# A helical minibinder against the antitermination protein NusB

The starting design was a helical minibinder of 74 residues that rested its first two helices against the transcription antitermination protein NusB. All structures, and the direction of every change in binding, were predicted by computation and were not checked by experiment.

Target sequence: MTELKPRRKARSVAVQALFQLDLNPRDDLGEIESFIKDEMGPNPAASFASELVHGVVKHWTSLGEQIGEVADNWAIDRMAVADRNILRLGAFEIIYLGTPGPVAIDEMVEIARMFGSKESARFVNGVLDRLFRHHSDKNETPLAE

Starting binder sequence: MQTIEELIKELAKRLFNGARKTKKGRRLFKLFIQFKNAYSRGNKEAAKELAEELLKGFKDEKQKELMKEIIEKI

This is the structural model for those sequences.
């Protein structure tokens, strides 16, 4: 129970990889895969870390647009690099992987505390909560028809 | 003369390469992420403290040179 869960480590590693890709944008995912393997070692969630990074890269533009829709500051490139990539990862999990919103939010807030400040964690929480609510409303077929 | 942003990008690449090689390199890369976040959020005092901690950890002379230039420009 108190052990750092393999998936939490995978998410942390994914954010570090995304930080590097964002700061130095190149398409060489081979270096990123090497980093993931080194950080994860024999961890069974290594493939999950890779899936997260590749998924965010695949949906990069859509994720930025959807974050911008719910953030008061729609200029994503004015956000701190770590913060915006935590947001991209959280948004990817909510929108494309179907991770339960509360789970994704809690995980991203923890990563924000790891790499940022209390302000980063509050910012991430607020944006992803709004994104989760917006996504839930947008993608629900009207239940009352 | 490079801007602080260009120096940060170059240092990040070098630290990322080190993170793929050693446990110490991985620790330094995580510390660098904390530094960049503090700097980006305008916390210059925290950013300078983290930069000095990074500088103490570096063995590579180019990493030291880049970090010293960054500190001068903060």
């Amino acid at each position: 129970m108190t052990e750092l869960k393999p998936r939490r480590k995978a998410r942390s590693v994914a954010v570090q990889a995304l930080f590097q890709l964002d700061l130095n944008p190149r398409d060489d995912l081979g270096e990123i895969e090497s980093f993931i393997k080194d950080e994860m070692g024999p961890n069974p969630a290594a493939s999950f870390a890779s899936e997260l990074v590749h998924g965010v890269v695949k949906h990069w533009t859509s994720l930025g647009e959807q974050i911008g829709e719910v953030a008061d500051n729609w200029a994503i490139d004015r956000m701190a690099v770590a913060d915006r990539n935590i947001l991209r990862l959280g948004a990817f999990e909510i929108i494309y992987l179907g991770t339960p919103g509360p789970v994704a939010i809690d995980e991203m807030v923890e990563i924000a505390r790891m790499f940022g400040s209390k302000e980063s964690a509050r910012f991430v929480n607020g944006v992803l909560d709004r994104l989760f609510r917006h996504h839930s409303d947008k993608n629900e077929t009207p239940l009352a028809e | 003369m490079q801007t602080i942003e260009e120096l940060i990008k170059e240092l990040a690449k070098r630290l990322f390469n080190g993170a793929r090689k050693t446990k110490k390199g991985r620790r330094l890369f995580k510390l660098f992420i904390q530094f960049k976040n503090a700097y980006s959020r305008g916390n210059k005092e925290a950013a300078k403290e983290l930069a000095e901690e990074l500088l103490k950890g570096f063995k590579d002379e180019k990493q030291k040179e880049l970090m010293k230039e960054i500190i001068e420009k903060i």

On binder helix 1, Phe16 lay against target Gln20, Ile32 and Phe35. On helix 2, Phe29 and Ile33 covered target Gln16 and Phe19, while Asn37 and Arg41 reached a polar patch around target Asp83. Each trial was made from, and compared with, the best design so far, called the parent sequence. All mutations were in the binder.

## Trial 1: A12T

Ala12, on helix 1, only grazed target Gln20, Leu23 and Asn24. When A12T was introduced, the predicted complex was far weaker, and the mutation was dropped. The variant could not be placed reliably on the target. The branched threonine may have been awkward to accommodate in this design.

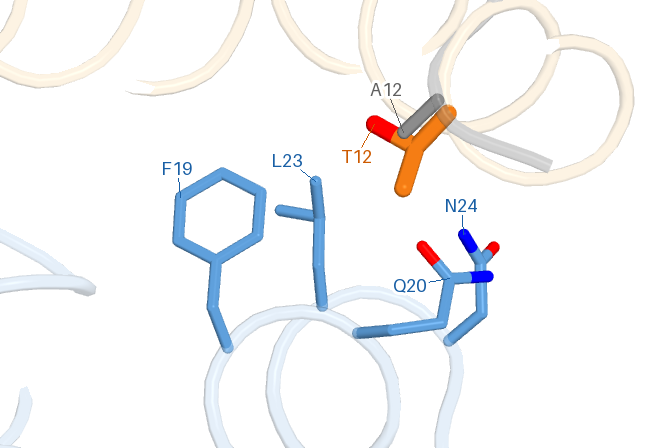
A12T overlaid on the parent pose, with the old side chain gray, the new one orange, and target Phe19, Gln20, Leu23 and Asn24 blue. These views use one predicted model apiece and draw its polar contacts as dashes; the text goes by what most predictions agree on, which may be fewer bonds.

## Trial 2: S40F

Ser40, on helix 2, rested against Ala80 in a target loop. Swapped into the parent sequence, S40F severely impaired predicted binding and was discarded. No dependable binding mode emerged, perhaps because a phenyl ring needed more room than the loop allowed.

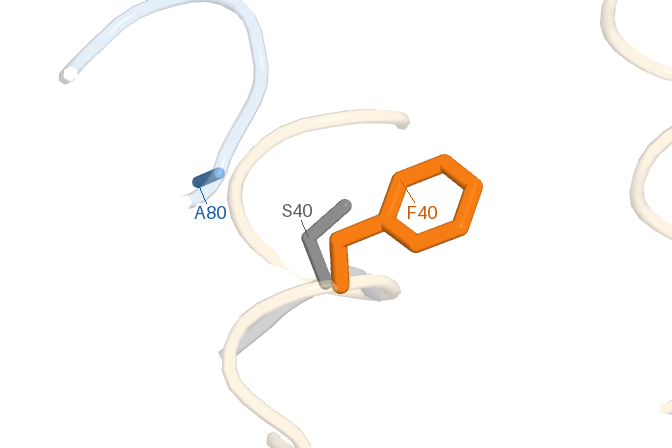
S40F overlaid on the parent pose beside target Ala80.

## Trial 3: A12T+G18A+A51G

Ala12 lay lightly against target Gln20, Leu23 and Asn24, whereas Gly18 on helix 1 and Ala51 on helix 3 had no lasting target contact. In prediction, A12T+G18A+A51G was a large setback, and the parent stood. The binding geometry was again uncertain. Since A12T alone had done similar harm, little could be learned about the other mutations.

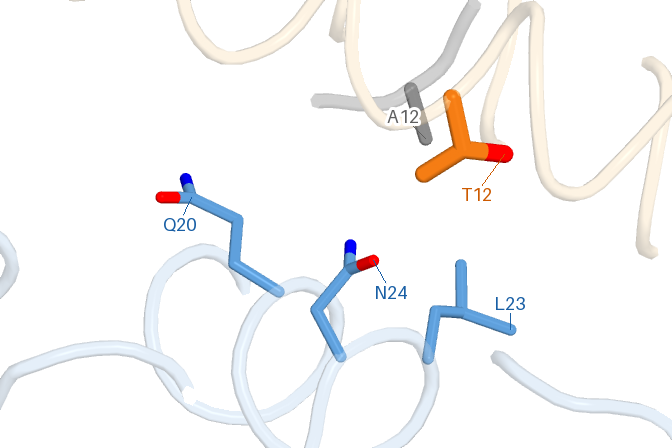
A12T with target Gln20, Leu23 and Asn24.

## Trial 4: R20L

Arg20, on helix 1, lay against target Glu31 and Phe35. With R20L, the modelled complex was much weaker, so arginine stayed. The variant found no convincing position. Leucine could in principle suit the aromatic ring, but it lacked the reach and positive charge that probably suited the neighbouring glutamate.

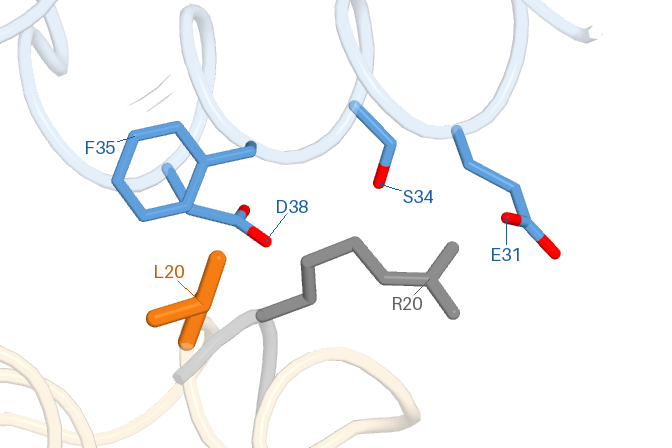
R20L overlaid on the parent pose near target Glu31, Ser34, Phe35 and Asp38.

## Trial 5: A19P+R26N+Q34I

Ala19 on helix 1 touched target Phe35. On helix 2, Arg26 met target Glu39, and Gln34 touched target Phe115 and hydrogen-bonded to the Met114 backbone. Together, the three mutations sharply reduced predicted binding and were rejected. No reliable complex was available to apportion blame, although proline tends to disrupt helices and the other changes may have removed useful polar contacts.

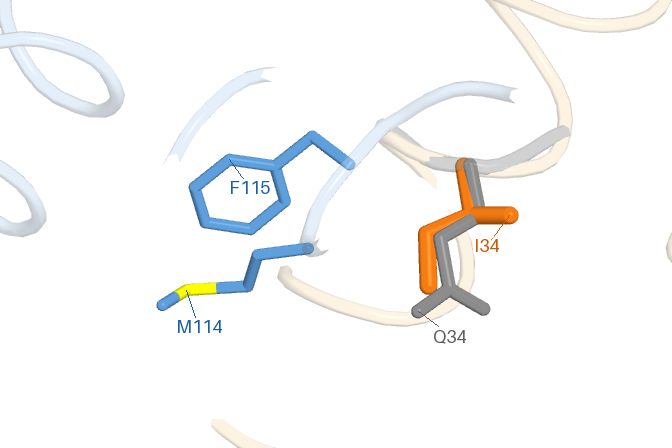
Q34I overlaid on the parent pose beside target Met114 and Phe115.

## Trial 6: N37H+K59D+I71L

Asn37 hydrogen-bonded to target Asp83 and Ser120 and touched Gly116. Binder Lys59, in a loop, and Ile71, on helix 4, made no persistent target contact. The computed verdict on the three mutations was a major setback, and none was kept. The binder's placement was unresolved. Histidine may have crowded the polar patch, but effects of the other mutations on the fold could not be excluded.

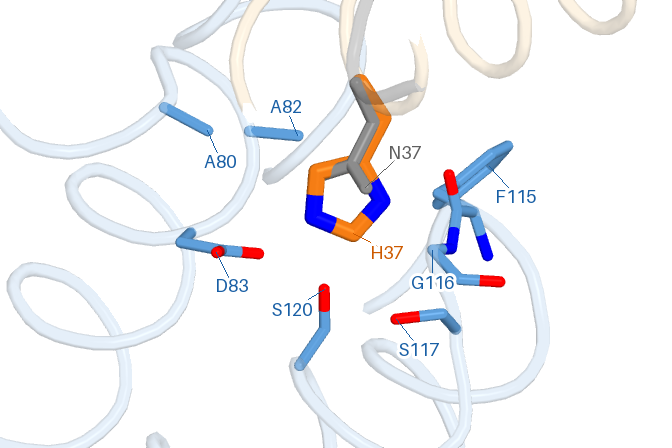
N37H overlaid on the parent pose near target Asp83, Gly116 and Ser120.

## Trial 7: R41W

Arg41, on helix 2, formed salt bridges with target Asp83 and Glu119. When R41W was introduced, the predicted complex was far tighter, and the variant became the parent sequence.

Trp41 packed against target Trp74, Glu119, Ser120 and Phe123 and hydrogen-bonded to Asp83 and Ser120. The indole probably suited this site because it offered a broad surface to aromatic neighbours while retaining a hydrogen-bond donor. Elsewhere, binder Arg20 gained a salt bridge to target Glu31, and binder Lys9 lost its packing against target Leu23.

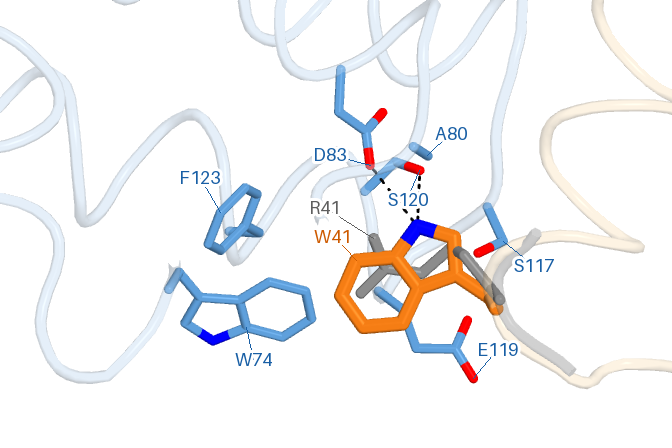
R41W among target Trp74, Asp83, Glu119, Ser120 and Phe123.

## Trial 8: A12T+W41R+F58M

Ala12 skimmed the target around Leu23, Trp41 sat against target Trp74 and Phe123, and Phe58, in a binder loop, had no regular target partner. Placed in the parent sequence, A12T+W41R+F58M greatly impaired modelled binding and was set aside. Thr12 met target Phe19 and Leu23, Arg41 paired with target Asp83, and Met58 remained unengaged. Binder Arg20 lost its hold on target Glu31. Giving up the aromatic packing plausibly hurt, but A12T was also suspect.

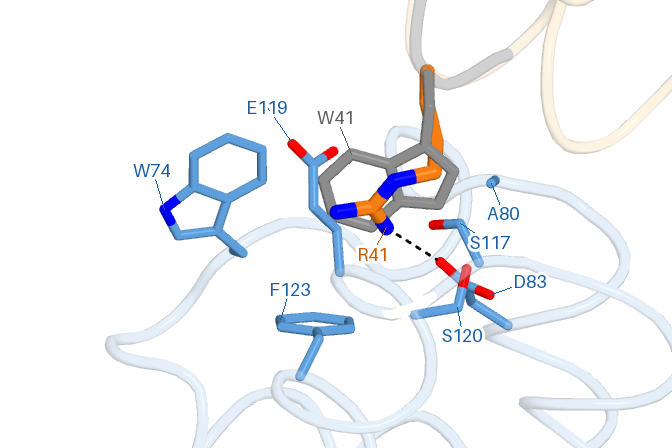
W41R among target Trp74, Asp83, Glu119 and Phe123.

## Trial 9: A12R+N37Q+W41D

Ala12 sat near target Leu23, while Asn37 and Trp41 both hydrogen-bonded to target Asp83 and Ser120. Replacing all three was a severe predicted setback, leaving the parent unchanged. No trustworthy arrangement was found. Aspartate may have been repelled by target Asp83 and Glu119, and the longer side chains at binder positions 12 and 37 may have added crowding.

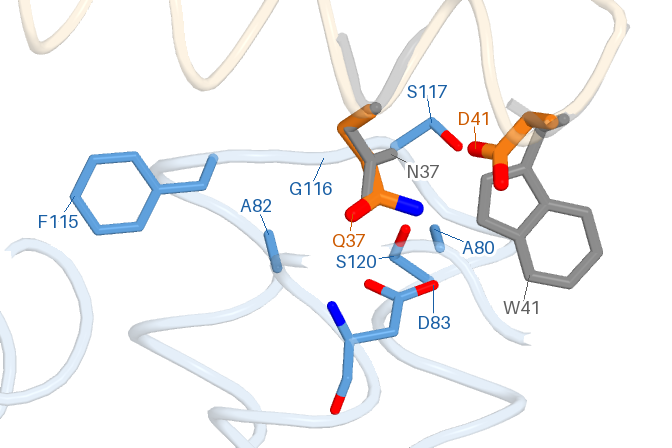
N37Q+W41D overlaid on the parent pose near target Asp83, Gly116, Ser117 and Ser120.

## Trial 10: A12T

In the parent carrying Trp41, Ala12 still only brushed target Gln20, Leu23 and Asn24. With A12T alone, the computed complex was far weaker, and alanine was retained. Thr12 packed against target Phe19 and Leu23, and binder Lys13 gained a salt bridge to target Glu31. However, binder Phe32 and Trp41 lost their packing against target Phe19 and Ser120, respectively. The extra bulk may have shifted how helix 2 sat in this sequence.

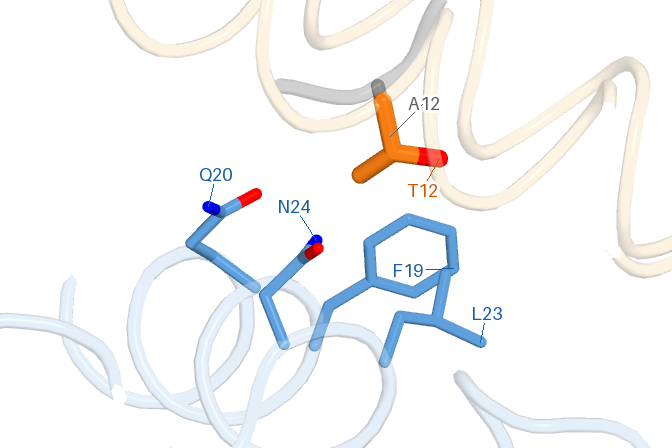
A12T with target Phe19, Gln20, Leu23 and Asn24.

## Trial 11: K9R+A19L+N37S

Lys9, on helix 1, made a backbone hydrogen bond to target Asn24, Ala19 touched target Phe35, and Asn37 bonded to target Asp83 and Ser120. Swapped into the parent, K9R+A19L+N37S impaired predicted binding and was not kept.

Arg9 added a hydrogen bond to the backbone of target Leu23, and Ser37 bonded to that of target Phe115. Binder Leu19 and Phe29 both lost contact with target Phe35. Poorer packing around that ring may have outweighed the new bonds, though no mutation was isolated.

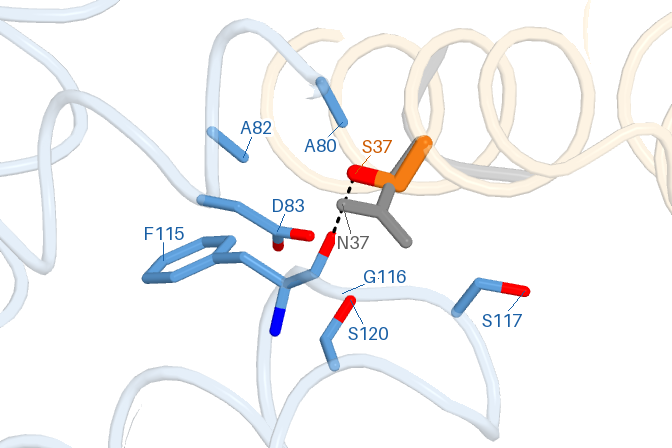
N37S near target Asp83, Phe115, Gly116, Ser117 and Ser120.

## Trial 12: K9A

Lys9 engaged target Asn24 through a backbone hydrogen bond. K9A was predicted to be an essentially neutral change, and the parent stood. Ala9 preserved the bond and touched target Leu23, while binder Lys13 gained contacts with target Asp27 and Glu31. The side chain of Lys9 appeared dispensable, as would be expected for a bond made by the main chain.

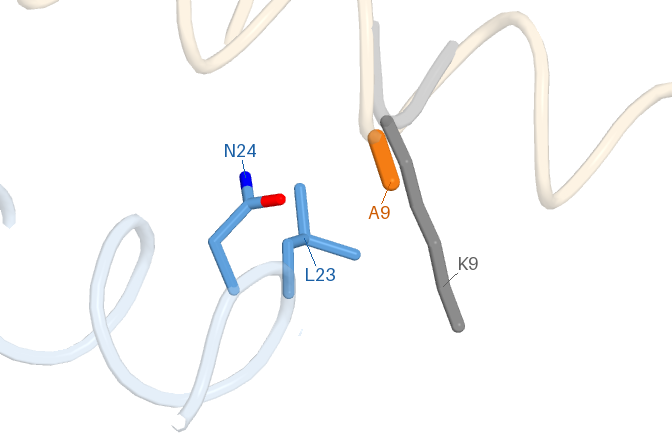
K9A beside target Leu23 and Asn24.

## Trial 13: K9F+R20L+R26Y

Lys9 bonded to target Asn24, and binder Arg20 and Arg26 formed salt bridges with target Glu31 and Glu39, respectively. When all three were replaced, the predicted complex was much weaker, and the variant was discarded. It had no well-defined placement. Removing both arginines from an acidic surface was a plausible cause, although R20L had been very damaging by itself.

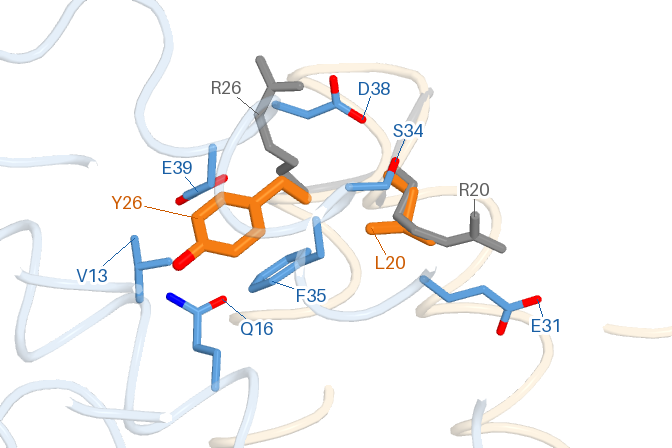
R20L+R26Y overlaid on the parent pose near target Glu31, Phe35, Asp38 and Glu39.

## Trial 14: A12T+Q34K+K36N

Ala12 grazed target Gln20, Leu23 and Asn24. On helix 2, Gln34 contacted target Met114 and Phe115, and Lys36 lay on target Phe19. Swapped into the parent sequence, A12T+Q34K+K36N boosted predicted binding, and all three mutations were carried forward.

Thr12 packed against target Phe19, Gln20 and Leu23. Lys34 stayed on target Phe115 without the bond to Met114, and Asn36 stayed on target Phe19. Binder Lys9 regained target Leu23, while binder Phe32 left target Phe19, so that loss alone could not explain trial 10.

Threonine's effect evidently depended on its companions. A shorter residue at position 36 may have made room around target Phe19, but neither helix 2 mutation was tested separately.

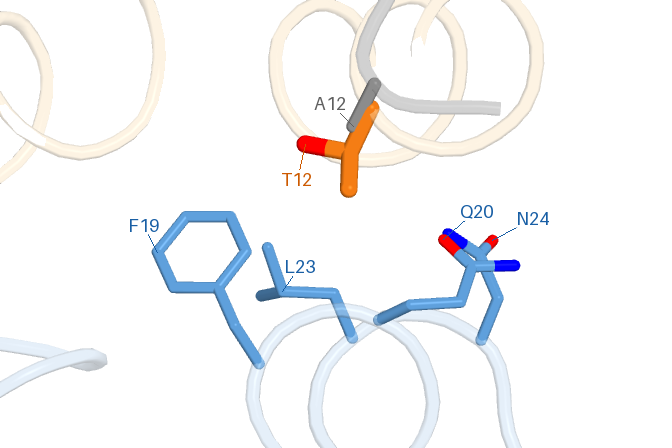
A12T among target Phe19, Gln20, Leu23 and Asn24.

## Trial 15: I33E

Ile33, on helix 2, nestled among target Gln16, Phe19 and Phe115. I33E was a predicted setback and was dropped. Glu33 touched the same residues, and binder Arg26 gained a salt bridge to target Glu39. The likely cost was partly stripping water from a carboxylate between two nonpolar rings.

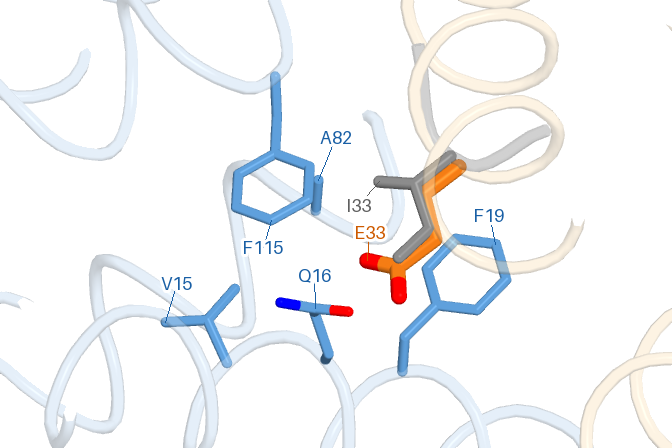
I33E among target Gln16, Phe19 and Phe115.

## Trial 16: K9R+R26L+I33H

Lys9 contacted target Leu23 and Asn24, binder Arg26 met target Glu39, and Ile33 touched target Gln16, Phe19 and Phe115. With K9R+R26L+I33H, the modelled complex was far weaker, and the parent was retained.

Arg9 bonded to the backbone of target Leu23, and Leu26 touched target Phe35 and Glu39, but His33 kept only target Phe19. Binder Thr12 and Ala19 also lost packing. Histidine may have filled the hydrophobic site poorly, though its share of the loss was unknown.

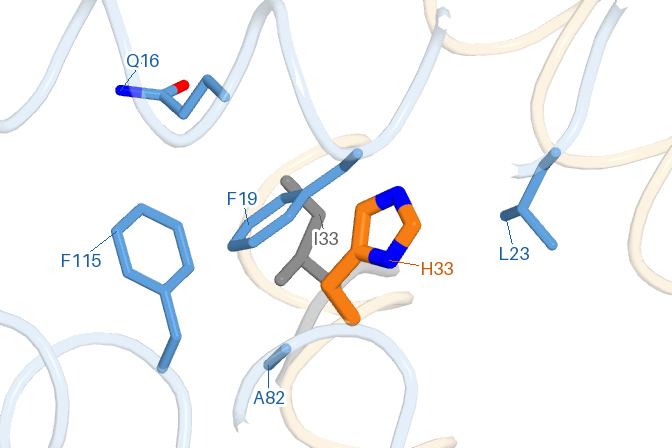
I33H near target Gln16, Phe19, Leu23 and Phe115.

## Trial 17: N37A

Asn37 hydrogen-bonded to target Asp83 and Ser120 and touched Gly116. Introduced into the parent, N37A left predicted binding about the same and was not adopted. Ala37 lay against target Gly116 and Ser117, and binder Trp41 and Asn43 also gained contacts with that serine. Either the asparagine's bonds contributed little overall or the new contacts compensated for them.

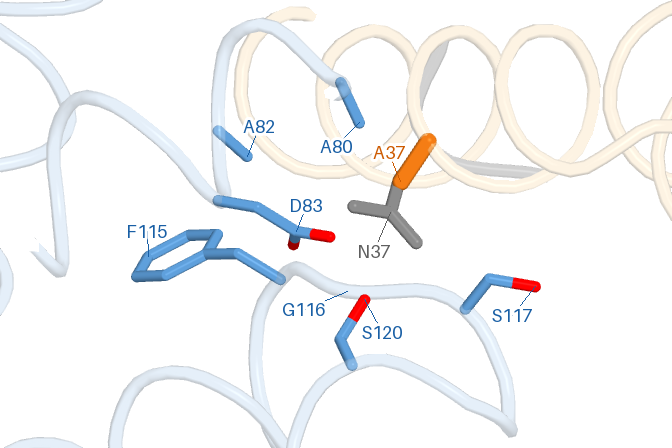
N37A near target Asp83, Gly116, Ser117 and Ser120.

## Trial 18: F29Y

Phe29, on helix 2, packed against target Gln16 and Phe35. The computed result for F29Y was roughly neutral, so phenylalanine stayed. Tyr29 kept those contacts, reached target Phe19 and hydrogen-bonded to the target backbone at Gln16 and to Gln20. The new bonds may merely have repaid the cost of taking the hydroxyl out of water.

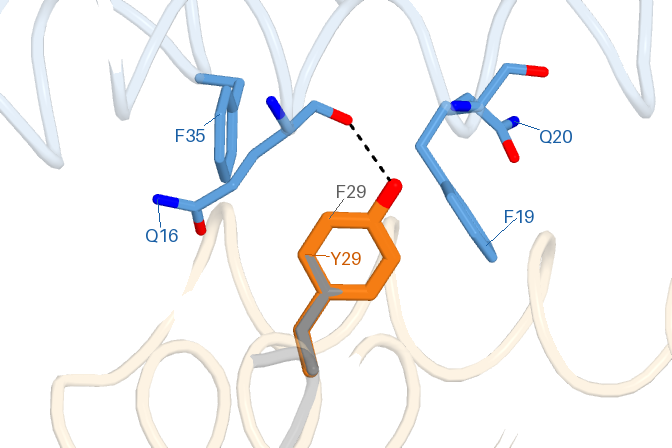
F29Y among target Gln16, Phe19, Gln20 and Phe35.

## The final design and what the target favored

The best design came from trial 14 and carried A12T+Q34K+K36N+R41W. It was predicted to bind far better than the start, with a confidently modelled interface.

Final binder sequence: MQTIEELIKELTKRLFNGARKTKKGRRLFKLFIKFNNAYSWGNKEAAKELAEELLKGFKDEKQKELMKEIIEKI

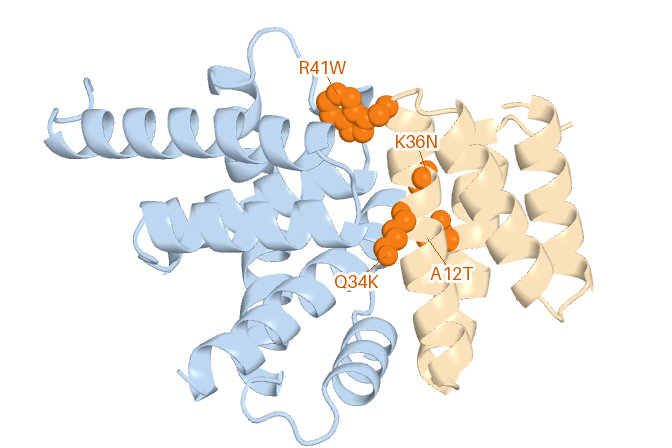
The final complex, with the target pale blue, the binder pale orange, and side chains that differ from the start as orange spheres.

The predictions most clearly favored tryptophan at binder position 41, where it combined packing against target Trp74 and Phe123 with hydrogen bonds to Asp83 and Ser120. The hydrophobic centre rested on binder Phe16, which was never varied, an aromatic ring at 29, either phenylalanine or tyrosine, and isoleucine at 33. Arginine was favored at 20, beside target Glu31 and Phe35. Binder Arg26 also faced acidic residues, but was changed only in combinations.

Positions 9 and 37 tolerated alanine, whereas threonine at 12 was favored only alongside Lys34 and Asn36. The predictions argued against leucine at 20, a negative charge at 33 and a bulky ring in place of the small serine at 40. Less certainly, because they came in combinations, they disfavored proline or leucine at 19, larger residues at 37 and aspartate at 41. Extra hydrogen bonds alone did not ensure better predicted binding, and the clearest gain came from a side chain that matched both the aromatic and the polar parts of its site.